# Side-chain swaps in a minibinder against a LysR substrate-binding domain

The target was a LysR substrate-binding domain-containing protein from Bradyrhizobium.

Target sequence: MTDFAQGVRGHVRMLANLSSIVEFLPDDLPGFFRTHSLVRLDLQERPSAEVVRGIEEGAAELGICSADVGTRGLTRHAYRNDRLVIVVPQRHPLAACCEISFSDTLDYDHVGLFATSSIYLRSQIAAQQLGKSLRLRVHVPGFDAVCRMVQAGMGVGLMPDRAFEVLSGGMKLRAIRLRDEWANRELTLVARDQAGMSPISRLMLEHLRRPMSQRSH

Starting binder: MRKPWELTPREEEIQEVWFDLHDYEMKGWITFEQMDMLVQEALKFKGPMEDFKKYVKEYVKEVRQ

Predicted complex (target, then binder):
């Protein structure tokens, strides 16, 4: 069997955090498959530290995770950015504000997100740095469930702005910008040594590294 | 220089404890409330994180009974 007889056939295994799967990959992946139509993608969601561990252990060749986890020993490339917001019901006292500090939310119950570990942990760290405790009333597996529980009056929810934009259509919810600089987030591509990547995984990495403006054309 | 969203080395150690606690909660060995309490205690704990890990293992043993 010759190399050109195999063409672009193959499988890409990818581990990715919930943020990248909800916010960016649905926009970024179709262009790859238009040019590599015979490739299969095995995409599995994992919290960011489990993405890193999975790449280190060889469970997948390519990962996307939050830049706030340790990725030493892996090759890193910029992917995308988002910003955390507080989601509240439309009539909530905080809904009158266009921007708040995270500390303003700590007198309210929170709907916790468990599927994206860095967001939960970051909120706990931020509360502790203020000498306060986060009042977690319920925790849920995904951003859509956060929106539903906030809509039901179970508390306020910390989630990415782009996830809210994608998921909240038709709900009576408001997203409120946070002043806190830690609310800015980077999503990062991670891999072991590029020399060890399959050719098709390397092409996927190259595709995902492209800036959004170049991809739009 | 660390960006505002990056974890300190101590916070990275706490993240490792947090992943263990998450696994225990998913297995039903501890409740979410117990997991959340232990995360908050890890953030306040000032000794070597290995001592806190030992404490967590004993705590989980006792509550699983």
């Amino acid at each position: 069997m010759t190399d050109f007889a195999q063409g672009v056939r193959g499988h890409v295994r990818m581990l990715a955090n919930l943020s990248s799967i909800v916010e960016f990959l649905p926009d970024d992946l179709p262009g790859f498959f238009r040019t590599h139509s015979l490739v299969r993608l095995d995409l599995q969601e994992r919290p960011s530290a489990e993405v890193v561990r999975g790449i280190e252990e060889g469970a997948a060749e390519l990962g996307i995770c939050s830049a706030d986890v340790g990725t030493r020993g892996l090759t890193r490339h910029a992917y995308r950015n988002d910003r955390l917001v507080i989601v509240v019901p439309q009539r909530h006292p905080l809904a009158a504000c266009c921007e708040i500090s995270f500390s303003d939310t700590l007198d309210y119950d929170h709907v916790g997100l468990f599927a994206t570990s860095s967001i939960y942990l970051r909120s706990q760290i931020a509360a502790q740095q203020l000498g306060k405790s986060l009042r977690l009333r319920v925790h849920v597996p995904g951003f859509d469930a956060v929106c539903r529980m906030v809509q039901a009056g179970m508390g306020v929810g910390l989630m990415p702005d782009r996830a809210f934009e994608v998921l909240s259509g038709g709900m009576k919810l408001r997203a409120i910008r946070l002043r806190d600089e830690w609310a800015n987030r980077e999503l990062t591509l991670v891999a072991r040594d590029q020399a060890g990547m399959s050719p098709i995984s390397r092409l996927m990495l190259e595709h995902l590294r492209r800036p959004m403006s170049q991809r739009s054309h | 220089m660390r960006k505002p969203w990056e974890l300190t080395p101590r916070e990275e150690e706490i993240q490792e404890v947090w992943f263990d606690l998450h696994d225990y909660e998913m297995k039903g060995w501890i409740t979410f409330e117990q997991m959340d309490m232990l995360v908050q205690e890890a953030l306040k704990f000032k000794g070597p994180m290995e001592d806190f890990k030992k404490y967590v293992k004993e705590y989980v043993k006792e509550v699983r009974q």

All structures and binding outcomes described here were computed, not measured.

## The N-terminal loop and the two helices

The first mutant combined the binder swaps W5Q and Q40L, and the predicted call was reduced binding relative to the starting design, which served as the reference. In the binder's N-terminal loop, W5 had rested against target D68, N184 and E186, while Q40 in helix 2 only grazed target Q124 and S133. The mutant could not be placed reliably, so its contacts were unknown. Losing the broad tryptophan ring may have mattered, but so may the new leucine.

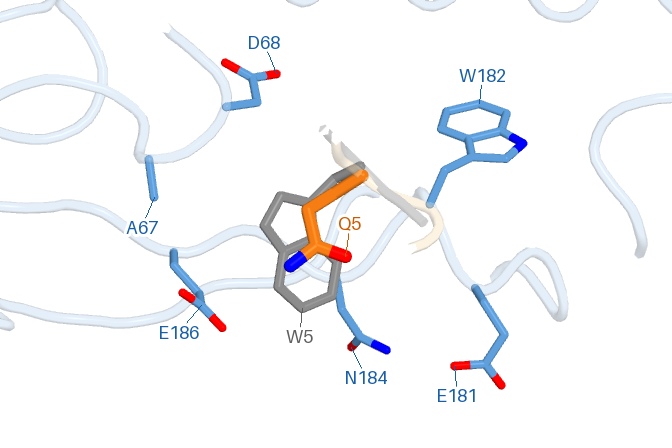
Binder W5Q is shown near target D68, N184 and E186, with the old side chain in gray, the new one in orange and target residues in blue. Only one of the repeated predictions is pictured each time, with dashes for its possible hydrogen bonds; only those that persist from model to model count as bonds in the text.

The mutant carrying P4K and L43H was predicted to lower affinity. The binder's loop residue P4 had lain against target E181 and W182, and L43 in helix 2 against target Q124, I125 and Q128. No dependable pose emerged. Lysine would loosen a backbone that proline had restrained, and histidine would make a greasy contact more polar, so either swap could have been responsible.

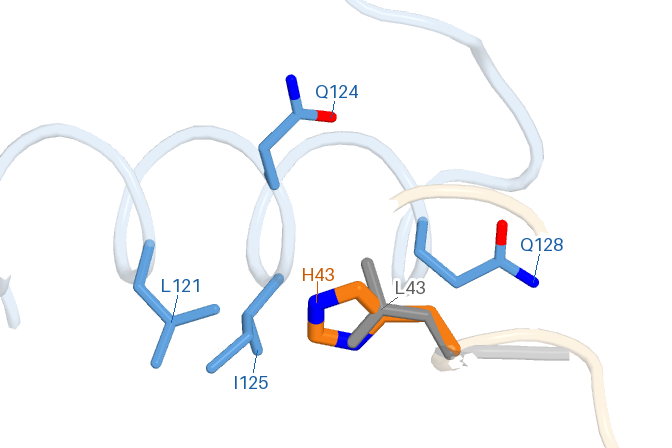
Binder L43H is laid onto the earlier design's pose, beside target Q124, I125 and Q128.

With M35L and Q40D, both in helix 2, the binder was expected to hold the target about as well as the reference. M35 had lacked a steady partner, whereas L35 reached target A115 and Y120, and binder W18 also picked up target A115. Meanwhile, the shorter D40 gave up glutamine's faint contacts. These changes may have been minor or may have cancelled out, and neither swap was kept.

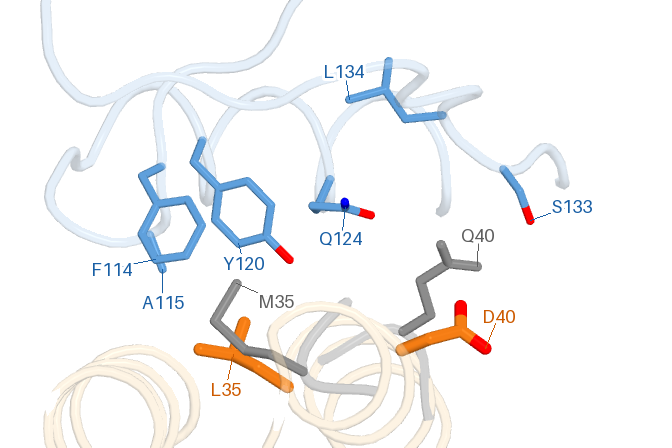
Binder M35L and Q40D appear with target A115, Y120, Q124 and S133.

For E11M with Q40L, the prediction was reduced binding. Binder E11, in helix 1, had leaned on target I125. Methionine might seem a natural partner for isoleucine, yet the mutant found no convincing placement. Both mutants containing Q40L had now fared worse, while the one containing Q40D had held level. That suggested a preference for a polar residue at binder position 40, although Q40L was never tested alone.

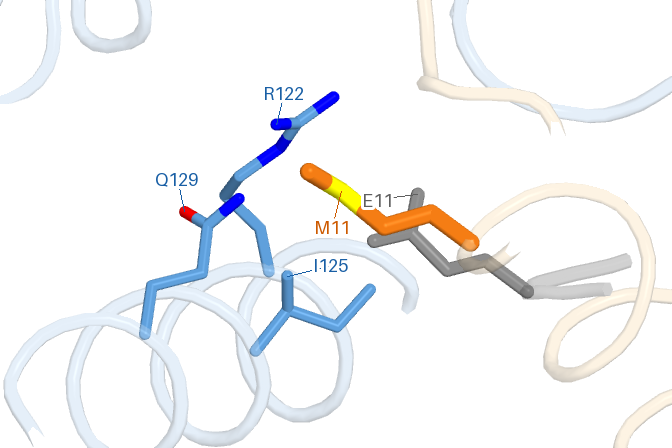
Binder E11M is shown near target R122, I125 and Q129.

The pair E12Q and F32Y was computed to preserve affinity. In helix 1, binder E12 had only brushed target G70, and Q12 had no regular partner. In helix 2, F32 had touched target F114, L136 and H139. Y32 stayed against target F114 but otherwise turned to A115, hydrogen-bonding to its backbone, while binder V39 lost target Y120. The new hydrogen bond thus came with losses, and the reference stayed unchanged.

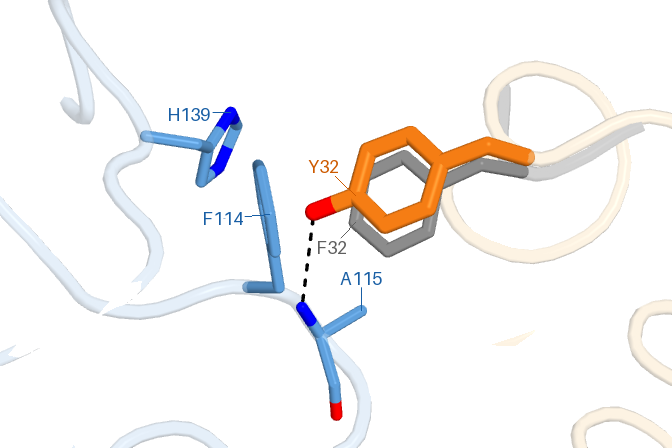
Binder F32Y appears with target F114, A115 and H139, with the old binder laid onto the new pose.

With D36E and L43R in helix 2, the binder was predicted to hold the target more loosely. Binder D36 had hydrogen-bonded to target Y120, and glutamate's extra carbon could have upset that geometry. Arginine brought a charge to the spot where leucine had met target I125. Without a trustworthy pose these remained guesses, though both polar replacements of binder L43 had appeared in poorer mutants.

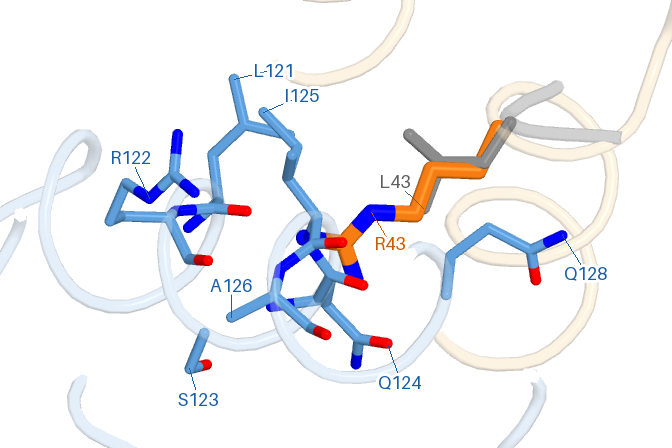
Binder L43R is laid onto the earlier design's pose, beside target Q124, I125 and Q128.

## The loop and helix 1, facing target D68 and L121

Next came L7F with F19H, and the predicted call was greatly enhanced binding. In the binder's loop, L7 had only skimmed target D68, L121 and I125. F7 settled among target D68, V69, S118, L121, R122 and I125, and its backbone hydrogen-bonded to that of D68. The larger, flat ring apparently filled a space between a target loop and helix that leucine had left open.

In helix 1, binder F19 had lain against target P47, A49 and E50. H19 instead touched target E50 and T116 and hydrogen-bonded to E50, which a phenyl ring cannot do. Elsewhere, binder Q15 gained a hydrogen bond to the target's T116 backbone and binder Q40 gained one to target Q124, while binder D36 lost its bond to target Y120. Both swaps were carried forward in the new reference.

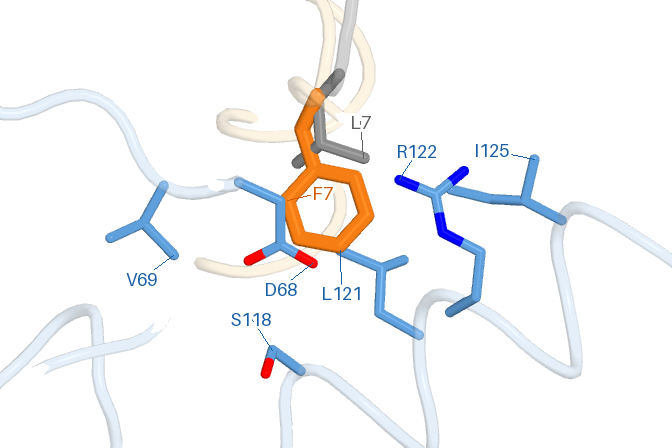
Binder L7F is shown among target D68, V69, S118, L121, R122 and I125.

The mutant with E12P and M35N was predicted to lower affinity sharply. In the new reference, binder E12 hydrogen-bonded to the backbone of target G70, and binder M35 lightly touched target H139. The mutant's position on the target was unresolved. Proline lacks the backbone NH used in helical hydrogen bonds and may have distorted helix 1, while asparagine, polar and a poor helix former, may have unsettled helix 2.

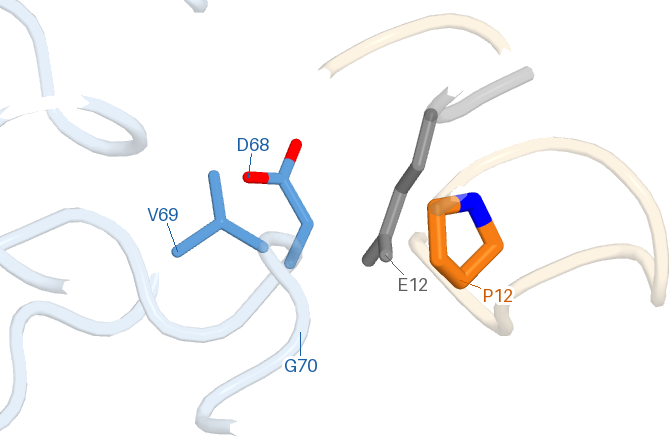
Binder E12P appears beside target D68, V69 and G70.

With the loop swaps E6Y and F7Y, the binder was expected to bind far more loosely. Binder E6 had made only glancing contact with target A67, D68 and R122, whereas F7 had been closely surrounded. Tyrosine's hydroxyl needs both room and a hydrogen-bond partner, and the site around target L121 and I125 may not have provided them. However, there was no reliable pose, and the bulky ring at binder position 6 could also have contributed.

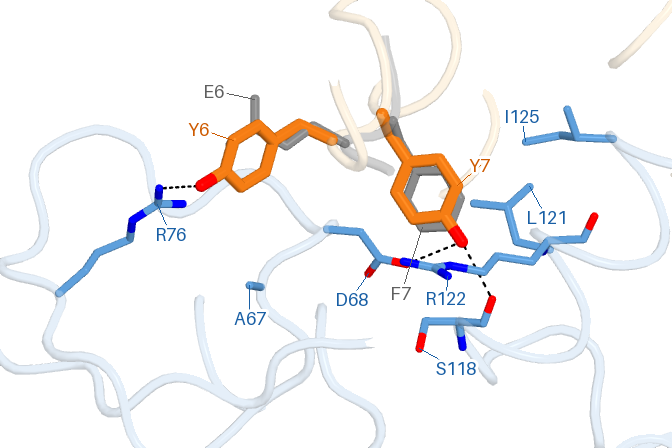
Binder F7Y and E6Y are shown with target A67, D68, L121, R122 and I125.

For W5K with H19I, the predicted call was essentially unchanged binding. Binder K5 lost tryptophan's contacts with target D68 and E186 but kept the backbone hydrogen bond to target R122, and binder E6 now met target D68. Binder I19 still touched target T116 but lost the bond to E50. Neither the tryptophan ring nor the histidine's hydrogen bond seemed essential here, which indirectly pointed to F7 in the earlier gain. Neither swap was retained.

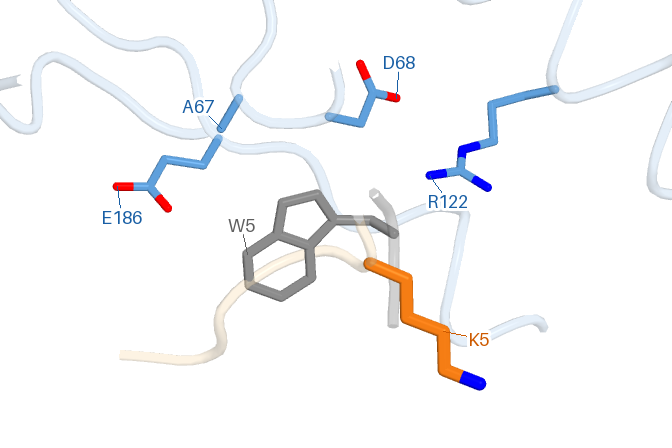
Binder W5K appears near target A67, D68, R122 and E186.

## Along helix 1, from target A115 back to the binder's loop

The pair W18F and H22N, both in helix 1, was predicted to raise affinity greatly. Binder W18 had contacted target Y120, L121 and Q124, and the smaller F18 kept them all while adding A115. Binder H22 had rested on target F114 and T116, whereas N22 sat against target A115 and T116 and hydrogen-bonded to the A115 backbone.

The smaller side chains plausibly let the helix fit more closely against this target loop. Binder H19 took over from Q15 in bonding to the target's T116 backbone, and binder M26 and L43 gained contacts with target F114 and I125, respectively. The credit could not be divided between the swaps, and this mutant became the reference.

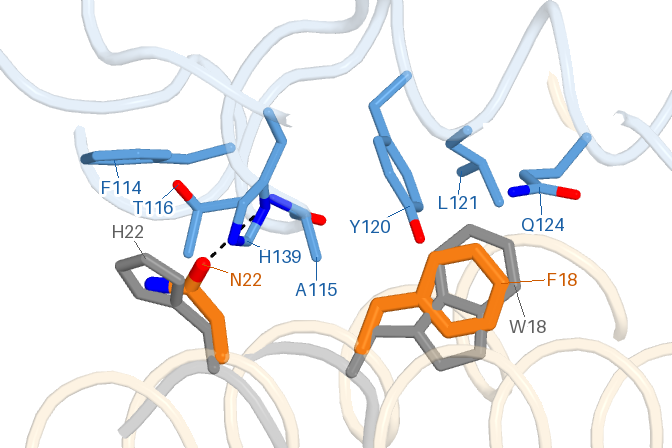
Binder W18F and H22N are shown with target F114, A115, T116, Y120, L121 and Q124.

With W5Y and E25T, the binder was modelled as binding much like the reference. Binder Y5 kept the backbone bond to target R122, traded target N184 for A67 and R185, and hydrogen-bonded to target E186. In helix 1, T25 lost glutamate's slight touch on target H139. Helix 2 also changed partners, as binder D36 bonded to target H139 and binder F32 lost target L136, R137 and V138. The exchanges brought no clear benefit, and the swaps were not kept.

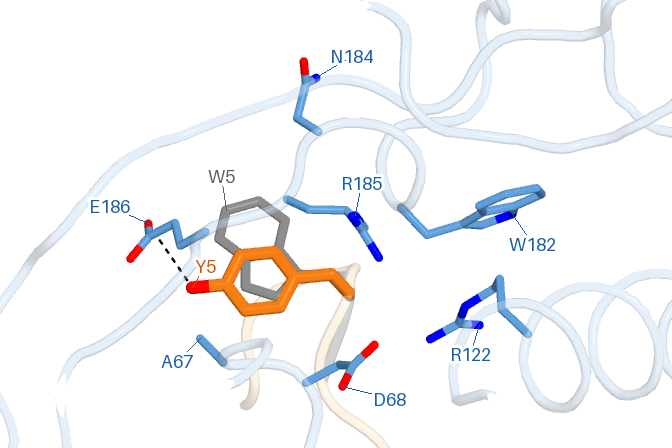
Binder W5Y appears among target A67, D68, R122, W182, N184, R185 and E186.

For E11W with F18Q, the prediction was strongly reduced binding. No credible placement was found. Glutamine removed the binder ring that had covered target A115, Y120, L121 and Q124, a largely nonpolar patch that probably suited an amide poorly. Tryptophan at binder position 11 might also have crowded target I125.

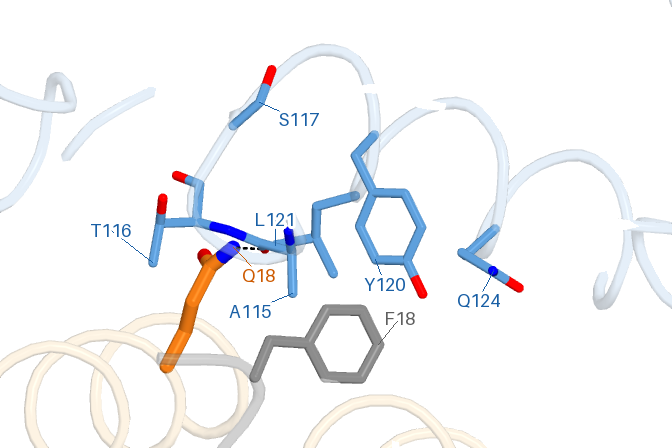
Binder F18Q is shown beside target A115, Y120, L121 and Q124.

## The pocket by target V69 and the strand at H139

The mutant with F7M and I14M was computed to lower affinity. Binder M7 preserved the backbone bond to target D68 and still touched D68 and L121, but lost target V69, S118, R122 and I125. In helix 1, M14 met target L121 more fully than isoleucine had, and binder E11 gained a salt bridge to target R122, while binder E12 lost its bond to target G70. Hydrophobicity alone seemed insufficient at position 7, since methionine, like the original leucine, covered less of the pocket than the ring did.

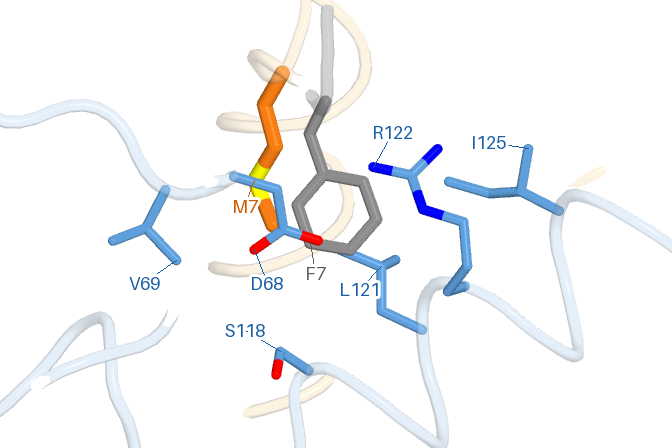
Binder F7M appears among target D68, V69, S118, L121, R122 and I125.

With F7E and F32T, the binder was predicted to hold the target far more loosely. Binder E7 also kept the backbone bond, but it lost target S118, R122 and I125 and placed a negative charge near the acidic D68 and the nonpolar V69 and L121. In helix 2, F32 had spanned target L136 through H139, whereas T32 scarcely reached H139. A new hydrogen bond from binder D36 to target H139 evidently did not make up the difference.

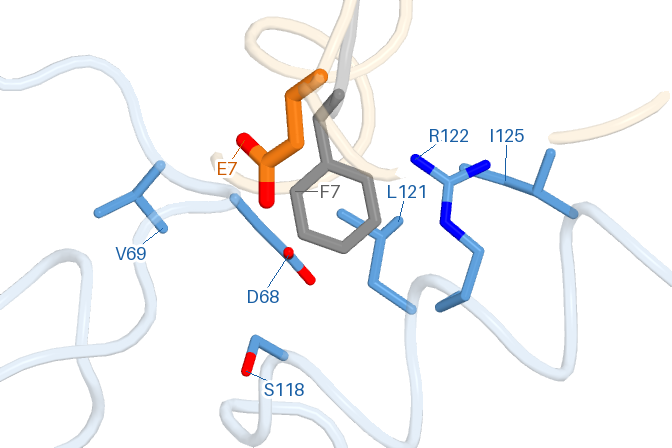
Binder F7E is shown with target D68, V69, S118, L121, R122 and I125.

For E12L with F32I, the predicted call was little change in binding. Binder L12 traded the hydrogen bond to target G70 for a nonpolar contact with target V69. Binder I32, like T32, only grazed target H139, which again bonded to binder D36 and this time lost contact with binder M35. Because losing the ring at position 32 was tolerated here, F7E looked the likelier cause of the previous drop, although threonine and isoleucine need not behave alike. The reference stood.

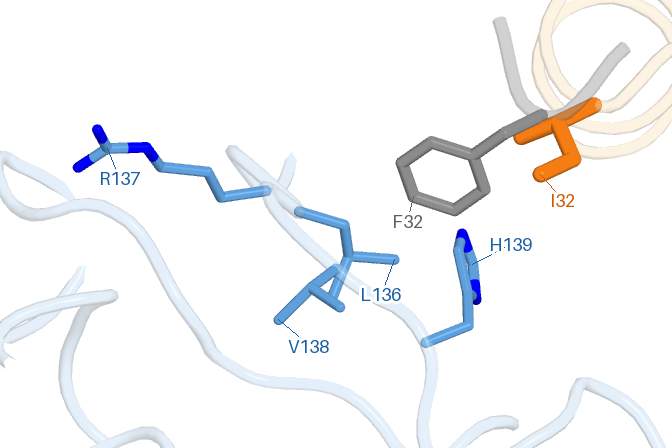
Binder F32I appears beside target L136, R137, V138 and H139.

## The whole interface

The best design carried L7F, W18F, F19H and H22N. Its interface was modelled with confidence, and it was predicted to bind far better than the starting design.

Final binder: MRKPWEFTPREEEIQEVFHDLNDYEMKGWITFEQMDMLVQEALKFKGPMEDFKKYVKEYVKEVRQ

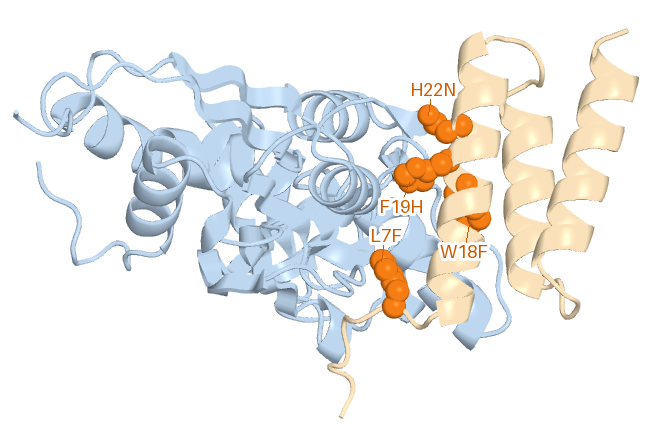
The final complex is shown with the target in pale blue, the binder in pale orange and the side chains that differ from the start as orange spheres.

The predictions favored a binder anchored by phenylalanines at positions 7 and 18, the first filling the pocket lined by target D68, V69, L121 and I125, and the second covering target A115, Y120, L121 and Q124. Beside these, they favored compact polar side chains, with binder N22 bonding to the target's A115 backbone and binder H19 to target E50 and T116, although a mutant with isoleucine at 19 did about as well. On helix 2, they supported keeping leucine at 43 and a polar residue at 40, both facing target Q124. Binder positions 5, 12 and 32 accepted several kinds of side chain.

The predictions argued against replacing binder F7 with a flexible, charged or hydroxyl-bearing residue, putting polar side chains at 18 or 43, or introducing proline at 12 in helix 1. Because every mutant carried two swaps, each of these single-position preferences remained an inference.